Interviewer: A tryptophan sits among acidic side chains at this site on an MBL fold metallo-hydrolase from Actinomycetes.

The target is: MKMVKYGHACVRLEKDGRALAIDPGELTPEPAATEGVEAVLITHQHADHYSVERLWEVPAIYTCPGVARVLDEVDGFRELARDRVHVVRHGDTFEAAGFEVRVVGEKHHLSHLDLPPVDNTGFLLDGEVFHPGDALTRVDVPTLLLPGQAPWLTVPMMTAYLRAVAPQRAFAIHDGLVNEIGLEVLDDVLAMEARRAGREIRRPAVGETVEL

The starting 94-residue minibinder is: SSRPENARAARRYIDRFYELADRLQDMLDRAVPSPRVEKMQRYVDKQRRFFDRMDRGEYGGDDDGRFSDRLVNKMYRKVRAMESIVNHLRFPER

Backbone model:
């Protein structure tokens, strides 16, 4: 399968001429992220992980209960697109765009002491690649899409999660909230982890294709 | 916002809605009939009824007959939805 990294937390996955996208949000300006996809998978309800503009023409949407509720509040969505939304929960399995998908996780990582976490579901595709959304959900997987930076995430938390999963390789996502200096710091940390593990651990460029 | 700002915003949203609704109606009039076109037509008709009431000053449950912050935000969200629809939905043409 091929993976293309797009802005922030969005990846496009292609296999046998079929495609899906995960988390095409408001920090994913690239039209190619969702062109011709059979499905969009959305991990949680924060605007950096979904964009209603991307969903009007998508044949199928798979997402957690929290996102479904938010989409129901978007004017016109219930009337025009609701029948394409599939609500999924931890432990569910489904097939989309030729991928076997397992749903893992229930909640966003704690982001504020006084705010209860919103719903967040991770997606494990073909047992080969895992997108956790905004959580540090542990799965046994060859390829981890690693949250690299977020307001709720420290570098020690990120590297502890990476080491706990111990994937054969990791590709950093969630990189749209920092400037170029912050990205250089992230890349330096990833390079340290790559040397330590002797594994491919890095942040792909936007639009870069990765063979999985 | 203050009430004068709300009235100005509401007028702007009403005018913008009708512009967008006319564009969308033009697309629907050219489209091949389908269940999707029928759903869109019902949606547009519903939004026109809402904005017709706003244009006539029929604000629903608001106590003083003025545009509340809540009502103006509702109008804003509906205009944003119409913009998104007009820009992103496509219908096969006859």

How are variants judged?

Designer: Both the structures and the binding changes are computed predictions, not measurements. Each variant is compared with the baseline, the best binder so far, and only an improvement is carried forward.

Interviewer: Binder H88, in helix 3, rests against target E53. Is H88Y likely to hurt the interaction?

Designer: No, predicted binding stays about the same. Tyrosine also rests against E53, apparently doing the same job.

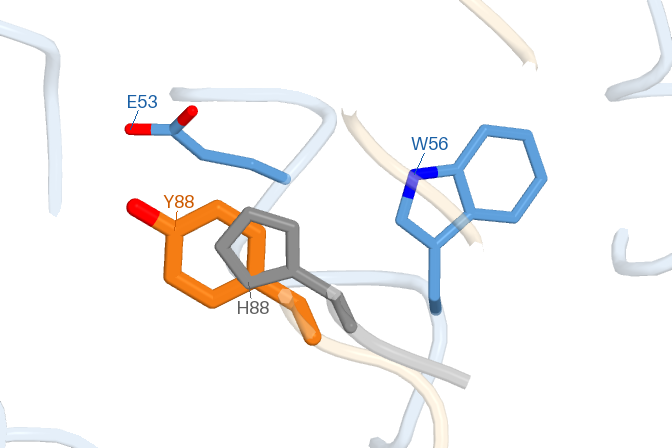
H88Y near target E53 and W56, with the old side chain gray, the new one orange and target residues blue. The close-ups each come from a single predicted structure, whose polar contacts are dashed; only those that persist from model to model count as bonds in the text.

Interviewer: In binder helix 2, K39 pairs with target D83, while Y43 hydrogen-bonds to target D75 and covers G76, E79 and L80. Is binding lower or higher after K39Y with Y43T?

Designer: Predicted to be far lower. No reliable pose emerges, so blaming the lost charge or the lost ring is conjecture.

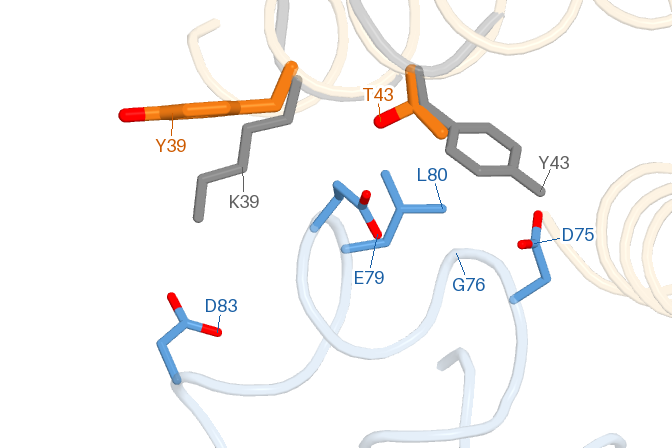
K39Y and Y43T, overlaid on the earlier pose, near target D75, G76, E79, L80 and D83.

Interviewer: Binder M40, in helix 2, leans on target L80. Is M40A, together with H88Y, a help, a hindrance or neither?

Designer: A predicted help, and both enter the baseline. Alanine only grazes L80, while the tyrosine hydrogen-bonds to target E53 and meets W56. Since H88Y alone is neutral, M40A probably matters, perhaps by letting the helices settle differently.

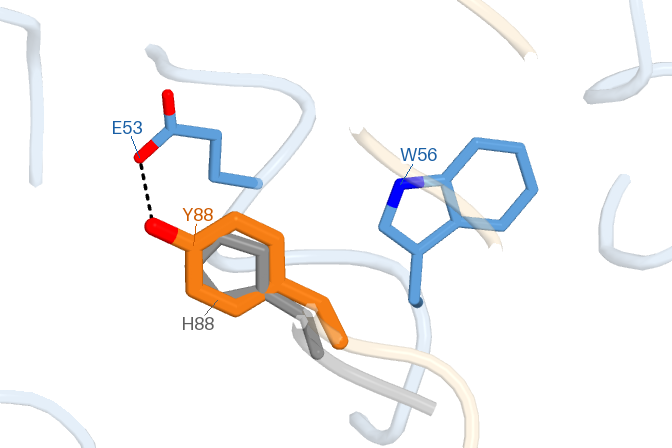
H88Y beside target E53 and W56.

Interviewer: Binder loop residue L89 touches target W56 and L80. Does L89V retain less affinity than the baseline?

Designer: No, it is predicted to hold more, and is kept. Valine touches only W56, and binder R36 gains hydrogen bonds to the target backbone at W56 and L80, although binder K39 loses its salt bridge. The shorter side chain may allow a closer approach.

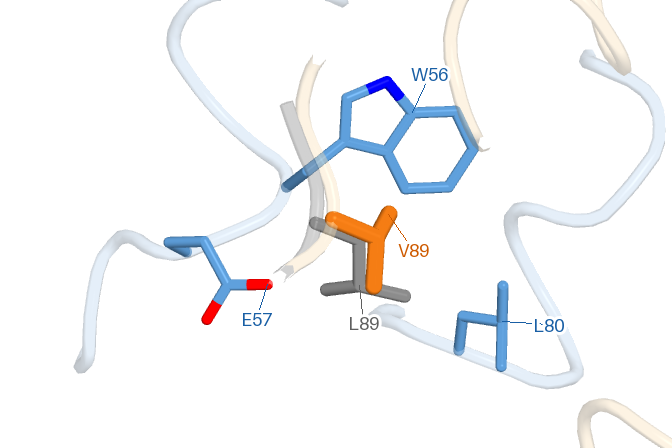
L89V beside target W56, E57 and L80.

Interviewer: Binder I85, in helix 3, nestles against target W56 and L80. Does I85H strengthen the hold?

Designer: No, modelled binding gets much weaker. Histidine keeps both contacts, reaches target G76 and hydrogen-bonds to the backbone of D75. Despite these additions, a polar ring probably suits this hydrophobic patch poorly.

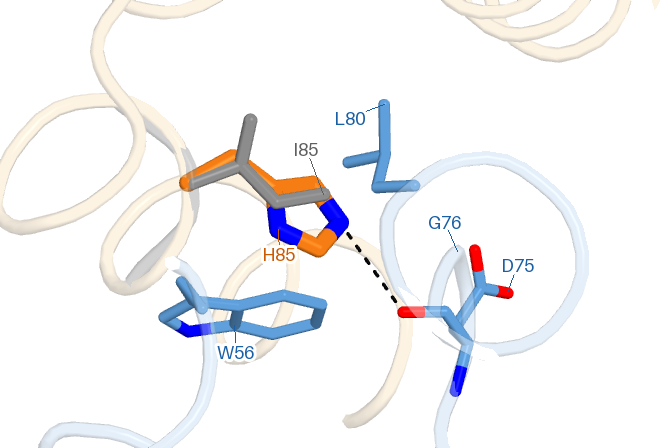
I85H among target W56, D75, G76 and L80.

Interviewer: Binder S84, in helix 3, hydrogen-bonds to target W56, and binder loop residue R90 has a backbone hydrogen bond with target E57. Should S84F with R90H hurt?

Designer: Yes, the predicted damage is severe, with no dependable pose. Phenylalanine cannot make serine's hydrogen bond and may crowd W56, but R90H could contribute too.

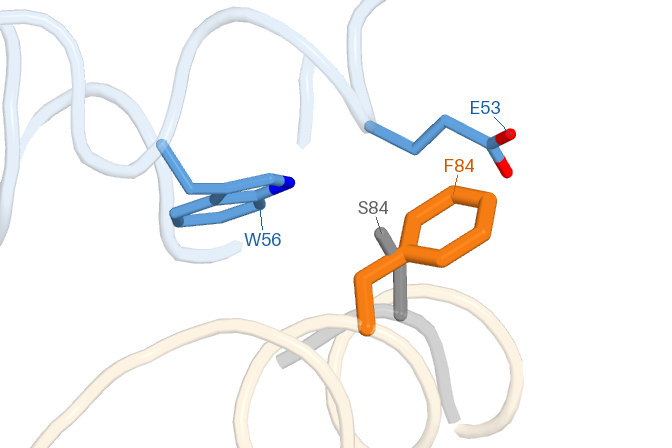
S84F near target E53 and W56.

Interviewer: In binder helix 2, R36 has those backbone bonds plus a salt bridge to target E57, while Q47 grazes target D75. Is binding lower or higher after R36V with Q47H?

Designer: Much lower, as computed. Valine scarcely reaches target L80, histidine only brushes D75, and binder Y88 loses its hydrogen bond. Removing the arginine's network is the likelier cause.

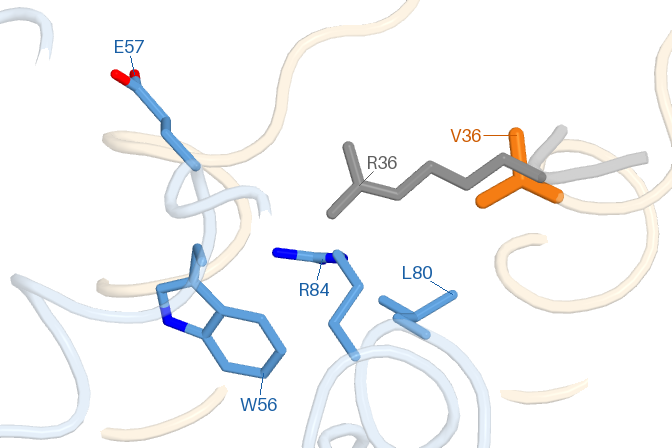
R36V near target W56, E57, L80 and R84.

Interviewer: Q47N shortens that same glutamine, and R77K changes a binder helix 3 residue with no lasting target contact. What is your verdict on the pair?

Designer: A predicted help, so both join the baseline. Asparagine hydrogen-bonds to target D75, and binder K46 regains a salt bridge to target E79. Binder K77 stays unengaged, which suggests, without proving, that asparagine is responsible.

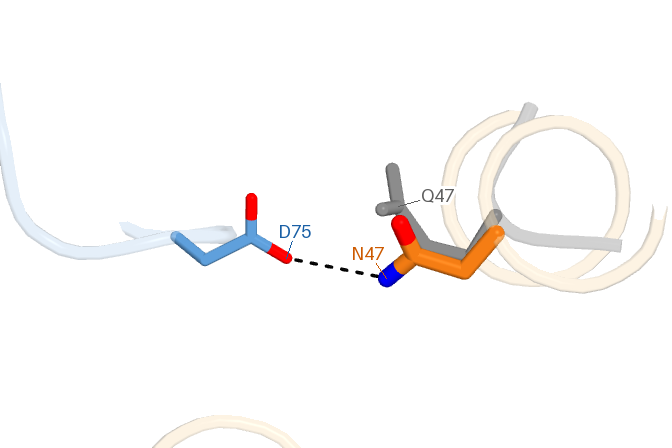
Q47N beside target D75.

Interviewer: Binder K39 now lies against target E79, and binder A81, in helix 3, against target D75. Does K39Q with A81L retain less affinity?

Designer: Yes, far less in the prediction. Glutamine makes only glancing contacts, leucine meets target V74 instead of D75, and binder Y43 loses its hydrogen bond. The space beside D75 may be too tight for leucine, though the lost charge could also count.

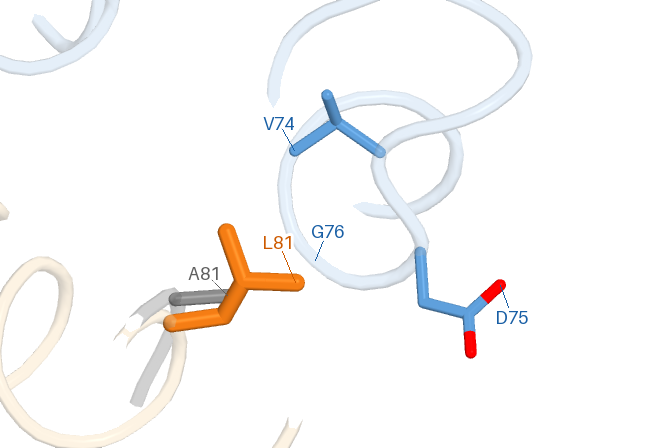
A81L near target V74, D75 and G76.

Interviewer: Binder K78, in helix 3, forms a salt bridge with target D75. Does K78R strengthen the hold when R36W also replaces the backbone-binding arginine?

Designer: No, predicted binding weakens. Binder R78 keeps the bridge, but N47 loses its hydrogen bond. The new tryptophan lies against target W56, E57 and L80, where packing seems a poor replacement for arginine's polar bonds.

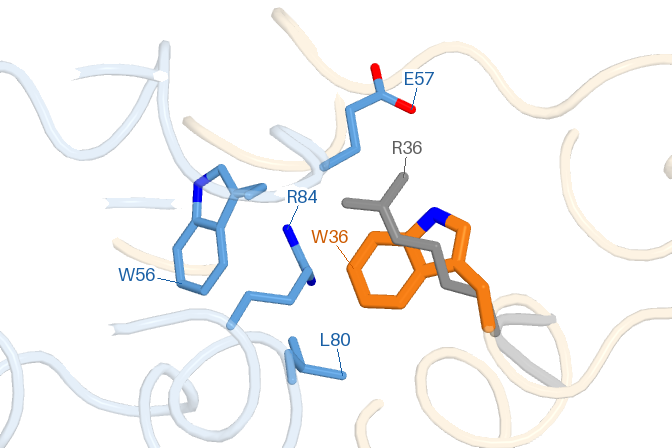
R36W near target W56, E57, L80 and R84, with the old binder overlaid on the new pose.

Interviewer: Binder V89 touches target W56, while binder K77 has no regular partner. Is K77R with V89T likely to hurt?

Designer: Yes, it is expected to. Threonine still touches W56 and arginine finds no partner, so the contacts don't explain it. A hydroxyl may suit the tryptophan less than a methyl does.

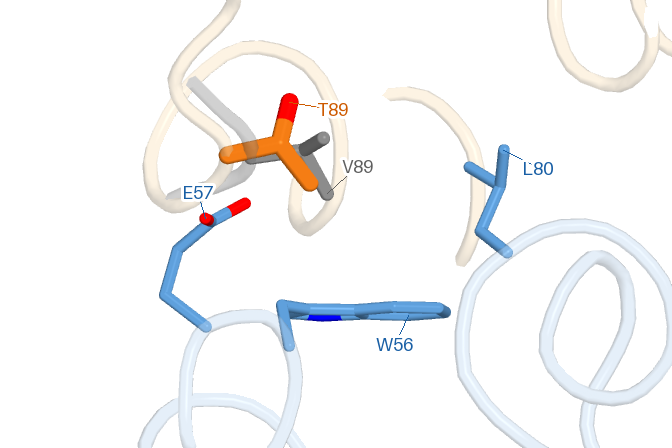
V89T beside target W56, E57 and L80.

Interviewer: Binder K46, in helix 2, pairs with target E79, and binder Y88 contacts target E53 and W56. Is binding lower or higher after K46R with Y88R?

Designer: Higher, by prediction, making this the baseline. Binder R46 bridges target D75 and E79, while binder R88 forms a salt bridge with E53 and still lies against W56. The added charge pairing plausibly outweighs a hydrogen bond lost by binder Y43.

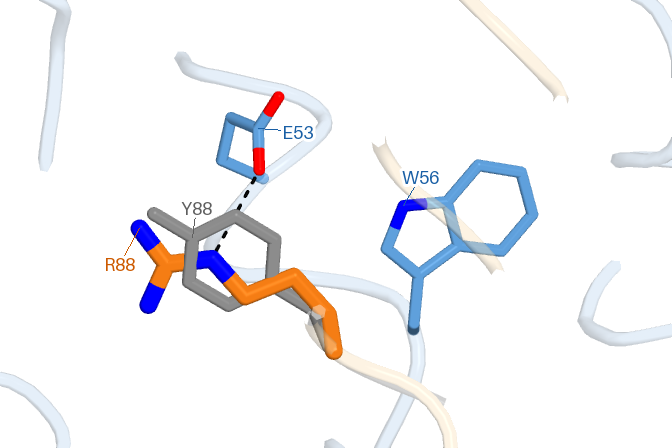
Y88R beside target E53 and W56.

Interviewer: Binder K39 now touches target E79 and pairs with D83 again. Is K39Y, with R88I replacing that new arginine, a help, a hindrance or neither?

Designer: A large predicted hindrance. Tyrosine still touches target E79, and isoleucine E53 and W56, but both salt bridges vanish. Packing alone appears insufficient on this acidic surface.

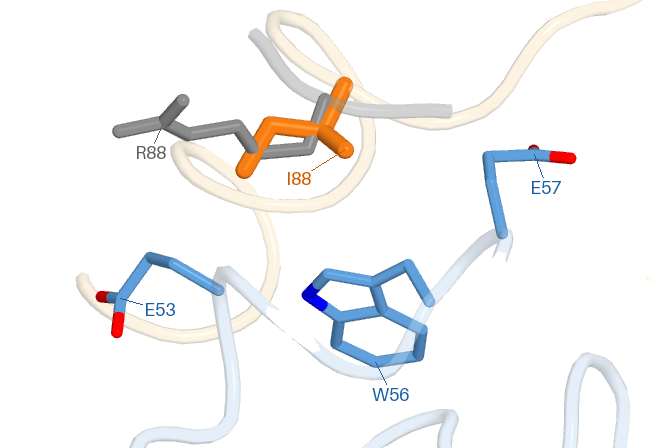
R88I near target E53, W56 and E57.

Interviewer: Binder Y43 covers target D75, G76 and E79, and binder A81 also meets D75. Does Y43H with A81V retain less affinity?

Designer: Yes, its computed affinity is much lower. Histidine keeps those contacts and hydrogen-bonds to E79, but valine meets target V74 instead, and binder R46 loses its bridge to D75. This echoes A81L, hinting at crowding, though neither substitution appears alone.

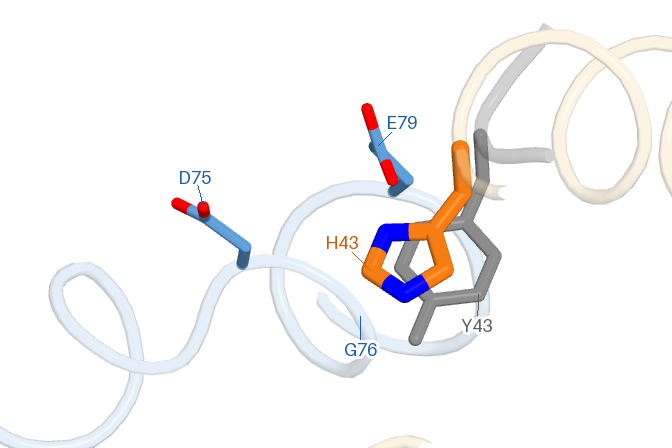
Y43H beside target D75, G76 and E79.

Interviewer: Binder N47 and K78 both engage target D75. Does N47S with K78E strengthen the hold?

Designer: No, predicted binding falls sharply. Neither new residue maintains a target contact. Serine may be too short, and D75 probably repels glutamate.

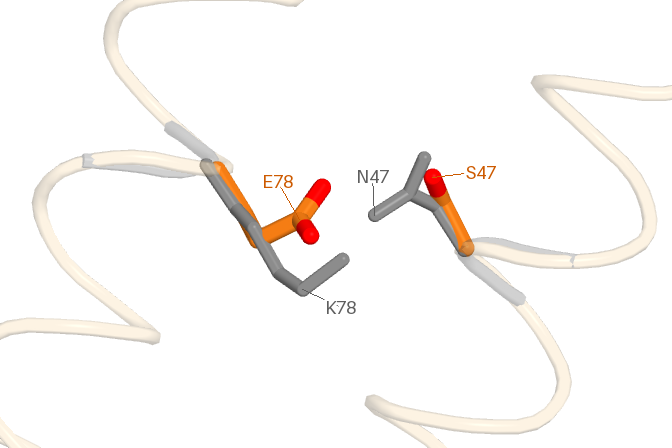
N47S and K78E, with the old binder overlaid on the new pose.

Interviewer: Binder V89 still sits against target W56. Is V89H likely to hurt?

Designer: Yes, badly, according to the prediction. Histidine touches W56, but binder R36 loses its bonds to target W56 and E57, and binder R88 approaches the like-charged target R54. The larger polar ring seems to disturb its neighbors.

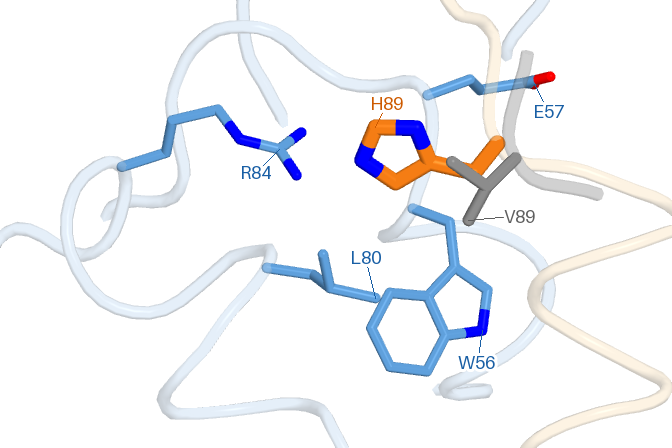
V89H near target W56, E57, L80 and R84.

Interviewer: Which design is best overall?

Designer: The one carrying M40A, K46R, Q47N, R77K, H88R and L89V, predicted to bind far better than the start, with a confidently modelled interface.

Its sequence is: SSRPENARAARRYIDRFYELADRLQDMLDRAVPSPRVEKAQRYVDRNRRFFDRMDRGEYGGDDDGRFSDRLVNKMYKKVRAMESIVNRVRFPER

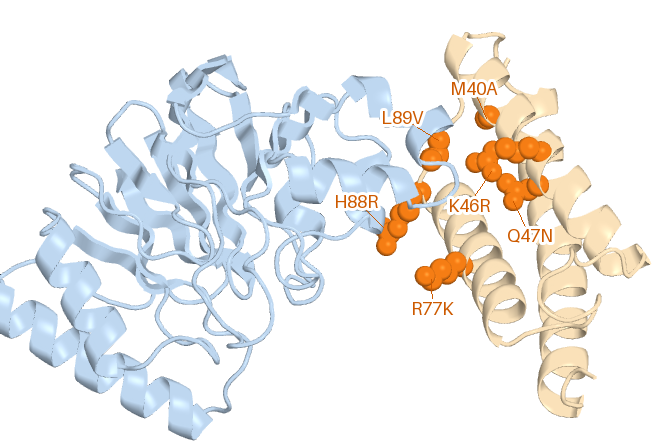
The final complex, with the target pale blue, the binder pale orange and side chains that differ from the start as orange spheres.

Interviewer: What does this target want from a binder?

Designer: The predictions favor positive side chains facing its acids: binder R36 at target E57, K39 at D83, R46 at D75 and E79, K78 at D75, and R88 at E53. Around target W56, they favor the binder's compact, hydrophobic I85 and V89 and small, hydrogen-bonding S84. Elsewhere on the binder, Y43 supplies a broad ring, N47 and R90 add hydrogen bonds, and alanine suits positions 40 and 81.

They disfavor histidine at binder positions 85 and 89. Less certainly, because those substitutions come in pairs, they also disfavor bulk at 81 or 84, an acid at 78, and giving up the positive charges at 36, 39 and 88.